The target is the archaeal large ribosomal subunit protein uL24.

Target sequence: MVRVRSSHPRKQRKFLYNMPKHLARHTFTVRLDPEKYGDLPVKRVVVRKGDTVKIIRGGLKGHEGKVLKVSLKKRRLTVEGATLQKPDGKLVARWIHPSNVVITKLDLSDPLRKEKFKMLKEEGE

Starting binder sequence: SEHERRMAEDIQLIKVPMRLLRTAIRRLQAVLAAEGEMDPDDHRGAIAFYRGLIGYIIGDIEAATDILETTAREYIEELRRKNQ

This is the structural model for those sequences.
């Protein structure tokens, strides 16, 4: 016999949850530089490739560059120009813990992110 | 304590985007109500944009929840050590 499931709860939950949920559970946050973003109502944001960060601890303290990779598995990121020289002379990227960096410039080329941060700024007013 | 301060920050990571979610939903509702008052291609694009924005904000909430859960587990573990 016919089984019509146009409003089946499992289908609705799958549709509502599929797009951003799976990606969002594997992202991590980085502190915003309070000098640059102290006016926002949050102090941490989900970091993206292309954000400019400054290293605040360790041997590369003071180095500023764009985030090149974000590894959810390692829960670490790489920064433009932040490398190690291996004994064989090759350069490899340093995997940096997010607690050791702050975001100094957000990459707002994604219009959804741009609108979200515009809304965040309005919320803080 | 350090963990209590971190949990307060983590809660803000949840509370603020929850309010943004409400605003984004209201904006989508306004776009839906404006059918016939704008170019159909612009209307379709606006719907898709706000649906995407809502999903993005939901993703931020989910990430913040994971962080808060981690901070809370660390705090509970520290309290257990202090009680030994």
């Amino acid at each position: 016999m016919v089984r019509v499931r146009s409003s089946h709860p499992r289908k609705q939950r799958k549709f509502l949850y599929n797009m951003p949920k799976h990606l969002a559970r594997h992202t991590f946050t980085v502190r915003l530089d309070p000098e640059k973003y102290g006016d926002l109502p949050v102090k941490r944001v989900v970091v993206r490739k292309g954000d400019t960060v400054k290293i605040i601890r360790g041997g590369l303290k003071g180095h500023e560059g764009k985030v090149l990779k974000v590894s959810l598995k390692k829960r670490r990121l790489t920064v433009e120009g932040a490398t190690l020289q291996k004994p064989d002379g090759k350069l490899v990227a340093r995997w940096i813990h997010p607690s050791n960096v702050v975001i100094t410039k957000l990459d707002l080329s994604d219009p959804l992110r741009k609108e979200k941060f515009k809304m965040l700024k309005e919320e803080g007013e | 304590s350090e963990h209590e301060r971190r949990m307060a920050e983590d809660i803000q990571l949840i509370k603020v985007p929850m309010r943004l979610l409400r605003t984004a939903i209201r904006r989508l509702q306004a776009v839906l109500a404006a059918e016939g008052e704008m170019d159909p291609d612009d209307h379709r694009g606006a719907i898709a944009f706000y649906r995407g924005l809502i999903g993005y904000i939901i993703g931020d909430i989910e990430a913040a929840t994971d962080i808060l859960e981690t901070t809370a587990r660390e705090y509970i573990e520290e309290l257990r050590r202090k009680n030994q």

All structures and binding outcomes described here come from computation rather than measurement.

Problem: What's the verdict on Glu9Asp in the binder's first helix?

Solution: Neutral, with predicted binding essentially unchanged. Glu9 only grazes the target's Lys43, and the shorter aspartate keeps the negative charge but makes no lasting contact. There seems to be little to lose here, and the starting design remains the running best.

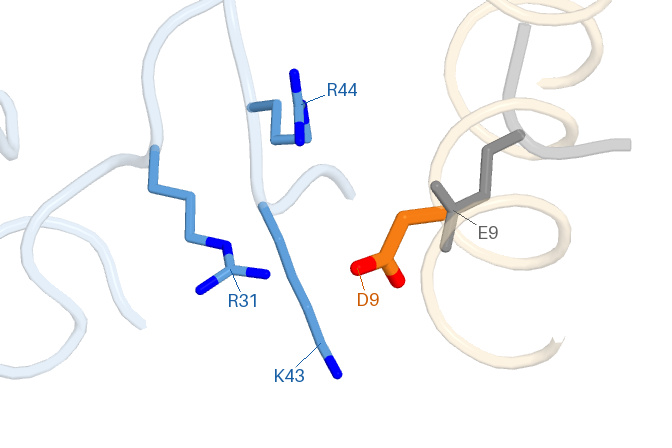
Glu9Asp near the target's Arg31, Lys43 and Arg44, with the old side chain in gray, the new one in orange and target residues in blue. These views use one predicted model apiece and draw its polar contacts as dashes; the description keeps to bonds found in a majority of the models.

Problem: Is the Phe49Tyr mutant, changed in the binder's second helix, going to bind the target worse?

Solution: Yes, it is predicted to bind worse. Phe49 rests against the target's Pro111, Leu112 and Glu115. Tyrosine adds a hydroxyl, which may be hard to accommodate in a snug, partly greasy site. The mutant has no reliable modelled pose, so that explanation is tentative. Phe49 stays.

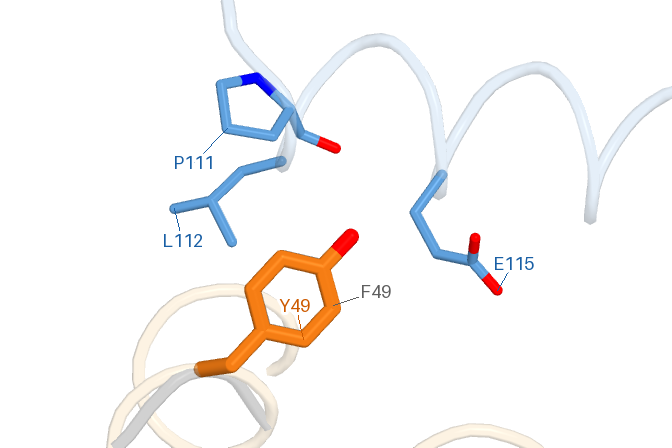
Phe49Tyr laid onto the earlier design's pose, with the target's Pro111, Leu112 and Glu115.

Problem: Compared with the running best, does Gly55Ala in the second helix improve binding?

Solution: No, predicted binding is on a par. Alanine generally suits a helix better than glycine, but neither holds a contact with the target from this position. The mutation is not kept.

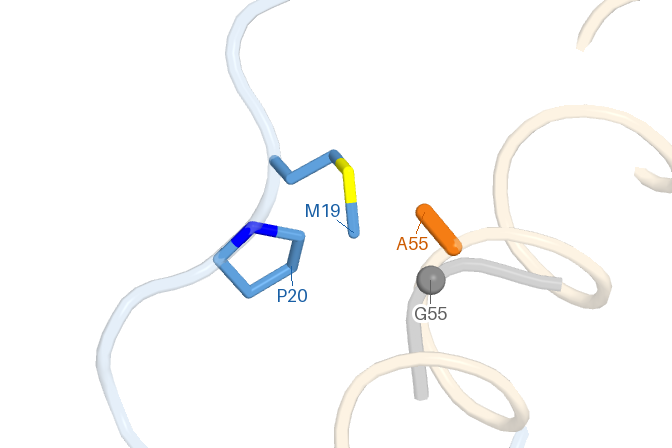
Gly55Ala with the target's Met19 and Pro20.

Problem: In what direction, if any, would Leu53Gly in the second helix move binding?

Solution: Downward, according to the prediction. Leu53 lies against the target's Glu115, and the glycine mutant cannot be placed on the target with confidence. Removing the side chain probably leaves a gap, and glycine's flexibility may also loosen the helix. Leu53 is retained.

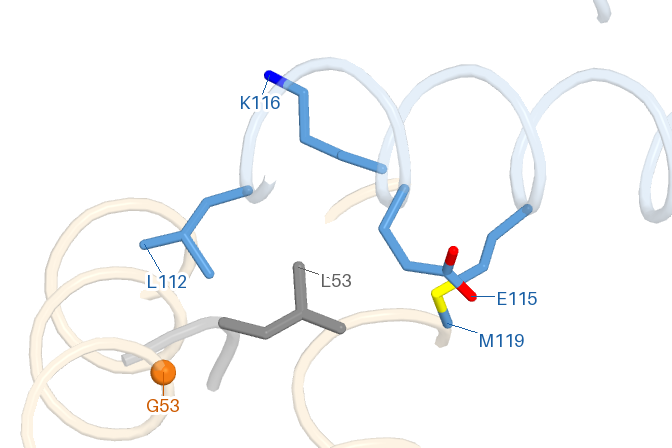
Leu53Gly laid onto the earlier design's pose, with the target's Leu112, Glu115, Lys116 and Met119.

Problem: Any binding benefit from Ile67Asp in the second helix?

Solution: Yes, a large predicted benefit. Ile67 only brushes the target's Thr29, whereas Asp67 hydrogen bonds to it and forms salt bridges with the target's Arg44 and Arg75. A carboxylate appears to suit this polar, positively charged patch far better than a hydrocarbon does.

The binder also shifts. Its Leu13 gains packing with the target's Val42 and its Ala63 with the target's His26, although its Arg5 comes near the like-charged target Arg31. This mutant becomes the running best.

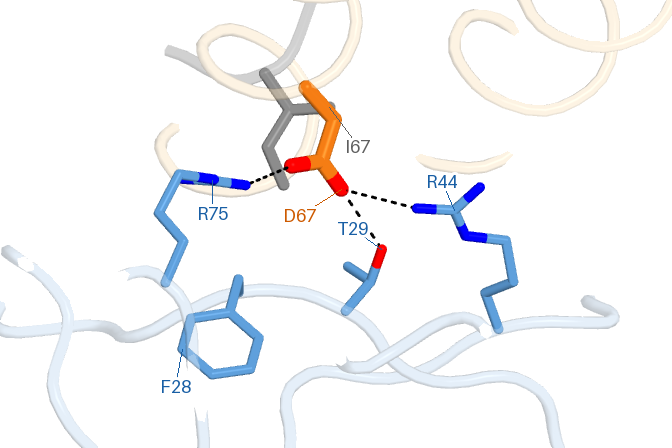
Ile67Asp with the target's Phe28, Thr29, Arg44 and Arg75.

Problem: How would Asp41Glu in the second helix change the interaction with the target?

Solution: It likely wouldn't change the predicted strength. Asp41 has no persistent contact, and the longer glutamate just reaches the target's Pro9 and Gln12. The pose moves, and the binder's Tyr56 loses its hydrogen bond to the target's Arg48. These changes bring no net gain, so Asp41 stays.

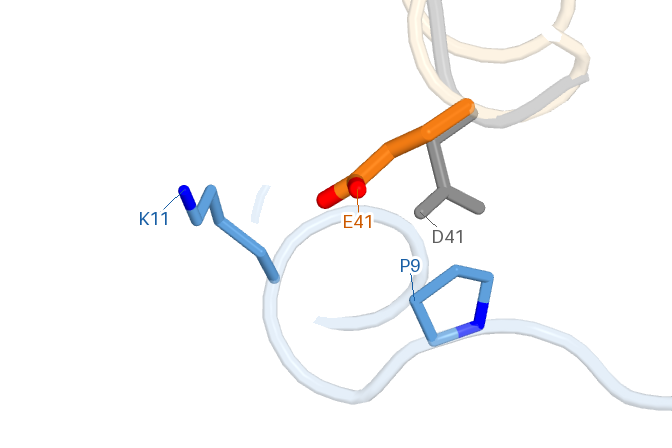
Asp41Glu with the target's Pro9 and Lys11, the old binder laid onto the new pose.

Problem: What's the verdict on Asp10Leu in the first helix?

Solution: Favourable: predicted binding improves. Asp10 makes only glancing contact with the target's Arg44, while Leu10 packs against both that residue and the target's Thr29. Arginine has a hydrocarbon stem beneath its charged tip, and leucine plausibly makes use of that surface.

The pose adjusts so that the binder's Glu9 lies against the target's Arg31, Lys43 and Arg44, while the binder's Asp67 gives up its salt bridge to that same Arg44. The new running best carries Ile67Asp and Asp10Leu.

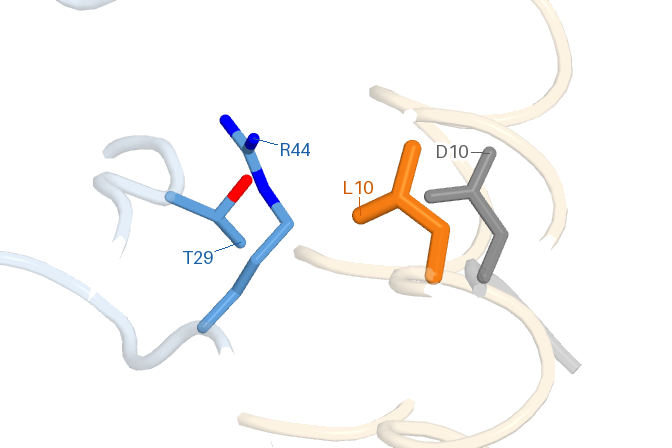
Asp10Leu with the target's Thr29 and Arg44.

Problem: Is the Ile47Met mutant, changed in the second helix, going to bind the target worse?

Solution: No, it is expected to bind about equally. Neither the branched isoleucine nor the more flexible methionine engages the target steadily, which probably explains the indifference. The running best stands.

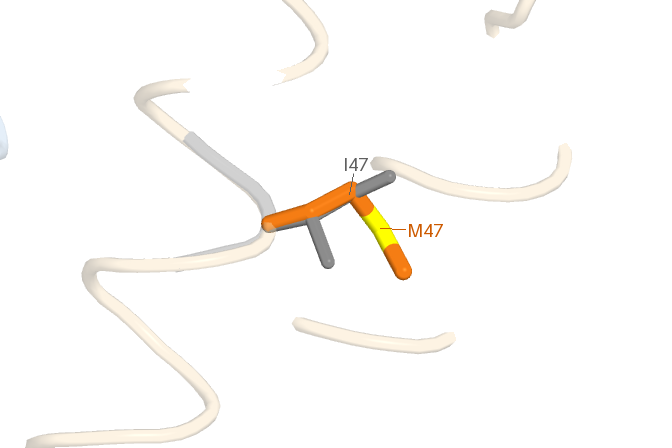
Ile47Met, the old binder laid onto the new pose, with no target residue close enough to draw.

Problem: Compared with the running best, does Ile57Ser in the second helix improve binding?

Solution: No, predicted binding declines sharply. Ile57 leans on the target's Lys116, and the small, polar serine keeps no stable contact. The binder shifts and its Val16 gains packing with the target's Leu120, but this does not compensate. Position 57 appears to need nonpolar bulk, and the mutation is dropped.

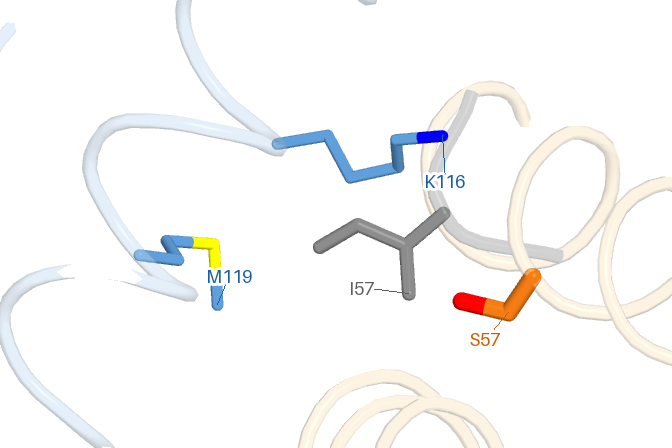
Ile57Ser with the target's Lys116 and Met119.

Problem: In what direction, if any, would Ile47Phe in the second helix move binding?

Solution: In neither direction; predicted binding stays put. Like isoleucine and methionine, the aromatic ring finds no regular partner on the target. Elsewhere, packing is lost between binder Glu9 and target Arg31 and between binder Asp60 and target Lys116, at no evident cost. Ile47 remains.

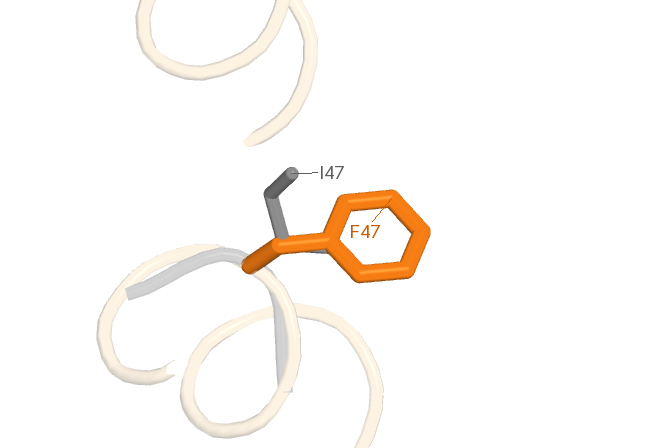
Ile47Phe, the old binder laid onto the new pose, with no target residue within drawing range.

Problem: Any binding benefit from Leu10Lys in the first helix?

Solution: None. It's a large predicted liability. Leu10 packs with the target's Thr29 and Arg44. Lysine still touches that arginine, but it loses the threonine and brings one positive charge close to another.

The pose changes, drawing the binder's Arg6 away from the target's Arg44 and undoing the packing of binder Glu9 on target Arg31. Repulsion and lost packing are the likely causes. Taken with the earlier aspartate, this suggests that position 10 prefers a nonpolar side chain to either charge. Leu10 stays.

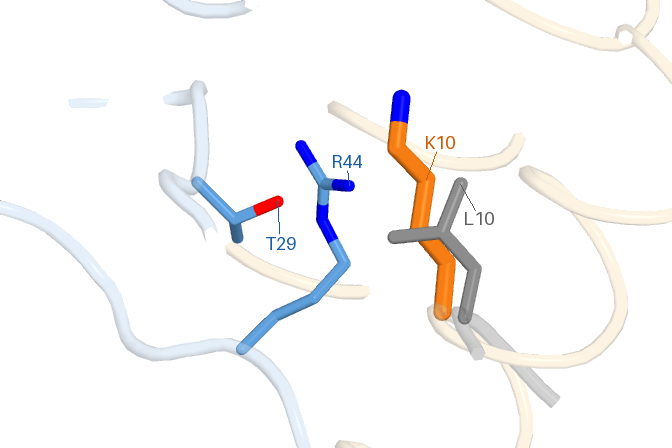
Leu10Lys with the target's Thr29 and Arg44.

Problem: How would Phe49Ile in the second helix change the interaction with the target?

Solution: It is predicted to weaken it greatly. Isoleucine keeps the contacts with the target's Leu112 and Glu115 but loses the one Phe49 makes with the target's Pro111.

In the shifted pose, the binder's Tyr50 and Asp60 gain hydrogen bonds to the target's Glu115 and His26, respectively. However, binder Arg6 no longer packs on target Arg44, and binder Glu9 loses both its packing and its salt bridge with target Arg31. Since tyrosine also fares worse, the site seems to favor a flat ring without a polar tip. Phe49 is kept.

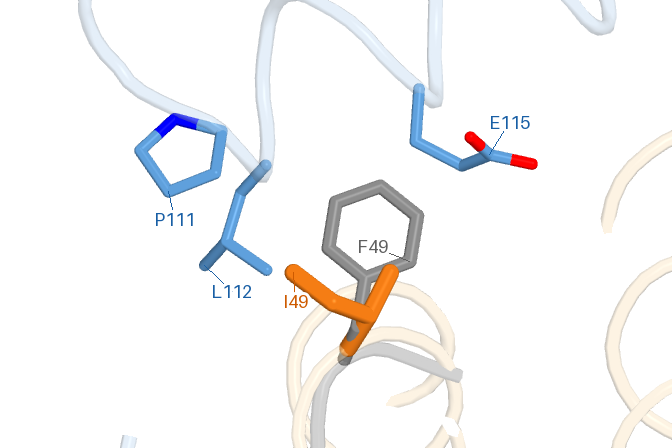
Phe49Ile with the target's Pro111, Leu112 and Glu115, the old binder laid onto the new pose.

Problem: What's the verdict on Ala24Glu in the first helix?

Solution: Strongly unfavourable, with much weaker predicted binding. Ala24 lightly touches the target's Met119. The glutamate mutant yields no trustworthy pose, so contacts cannot explain the result. A larger, charged side chain may simply fit poorly beside the nonpolar methionine. Ala24 stays.

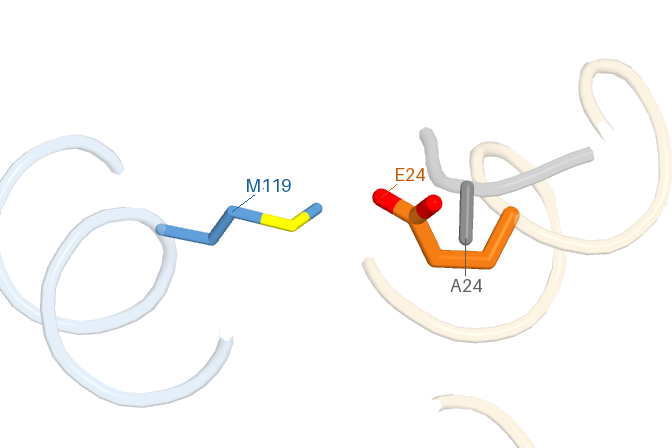
Ala24Glu with the target's Met119.

Problem: Is the Glu9Asp mutant, now made on the design carrying Leu10 and Asp67, going to bind the target worse?

Solution: No, the prediction is again about equal. This time Glu9 packs against the target's Arg31, Lys43 and Arg44 and forms salt bridges with both arginines. Aspartate keeps only the packing with Lys43 and Arg44, and binder Asp60 stops packing on target Lys116.

The contacts do not explain why these losses cost so little, a reminder that a modelled salt bridge need not add much strength. Glu9 is retained.

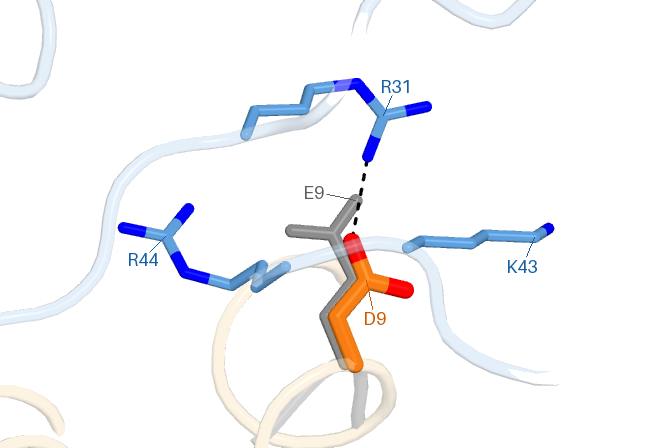
Glu9Asp with the target's Arg31, Lys43 and Arg44.

Problem: Compared with the running best, does Leu20Ile in the first helix improve binding?

Solution: No, computed binding is about level. Both side chains sit against the target's Met119, Leu120 and Glu123. They share the same size and nonpolar character, and this surface apparently accepts either branching pattern. Leu20 remains.

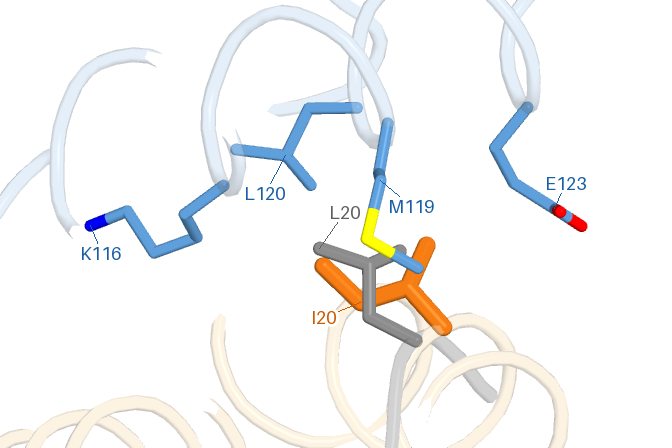
Leu20Ile with the target's Lys116, Met119, Leu120 and Glu123.

Problem: In what direction, if any, would Ile57Trp in the second helix move binding?

Solution: Upward, in the prediction. Ile57 reaches only the target's Lys116, while the broad tryptophan ring also covers the target's Met119 and Leu120. Fuller nonpolar packing is the likely benefit, consistent with the steep decline predicted for serine.

The pose shifts too. Binder Asp42 gains a salt bridge with target Arg13, and the binder's own Arg44 packs against and hydrogen bonds to target Tyr17. Binder Gln12 loses its hydrogen bond to the backbone of target Pro41. This mutant becomes the running best.

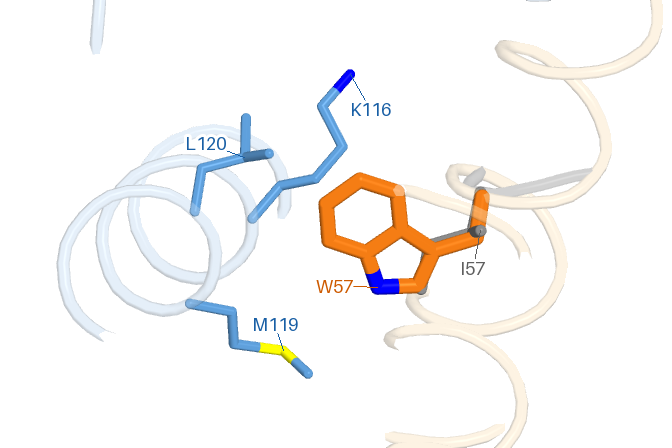
Ile57Trp with the target's Lys116, Met119 and Leu120, the old binder laid onto the new pose.

The best design overall combines Asp10Leu, Ile57Trp and Ile67Asp. It has a confidently modelled interface and is predicted to bind far better than the starting design.

Final binder sequence: SEHERRMAELIQLIKVPMRLLRTAIRRLQAVLAAEGEMDPDDHRGAIAFYRGLIGYWIGDIEAATDDLETTAREYIEELRRKNQ

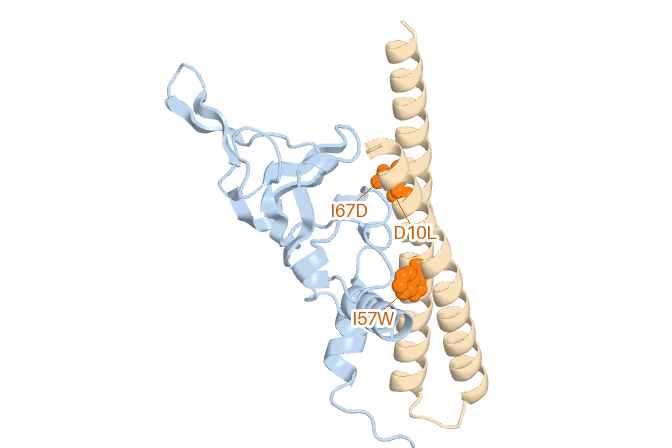
The whole final complex, with the target in pale blue, the binder in pale orange and the side chains that differ from the start as orange spheres.

The predictions favor a binder that covers the target's helical surface from Leu112 to Leu120 with nonpolar side chains. That means phenylalanine at binder position 49, leucine at 53, a large aromatic such as tryptophan at 57, and leucine or isoleucine at 20. The binder's Tyr56 and its salt-bridging Arg19, Arg27 and Asp60 also meet this part of the target, though their contributions are untested.

Around the target's Thr29, Arg44 and Arg75, the predictions favor leucine at binder position 10 for packing, and aspartate at 67 for hydrogen bonding and charge pairing. Binder positions 9, 41, 47 and 55 appear indifferent to the substitutions tried.

They argue against a positive charge at binder position 10, glutamate in place of the small Ala24, tyrosine or isoleucine at 49, and shrinking the side chain at 53 or 57.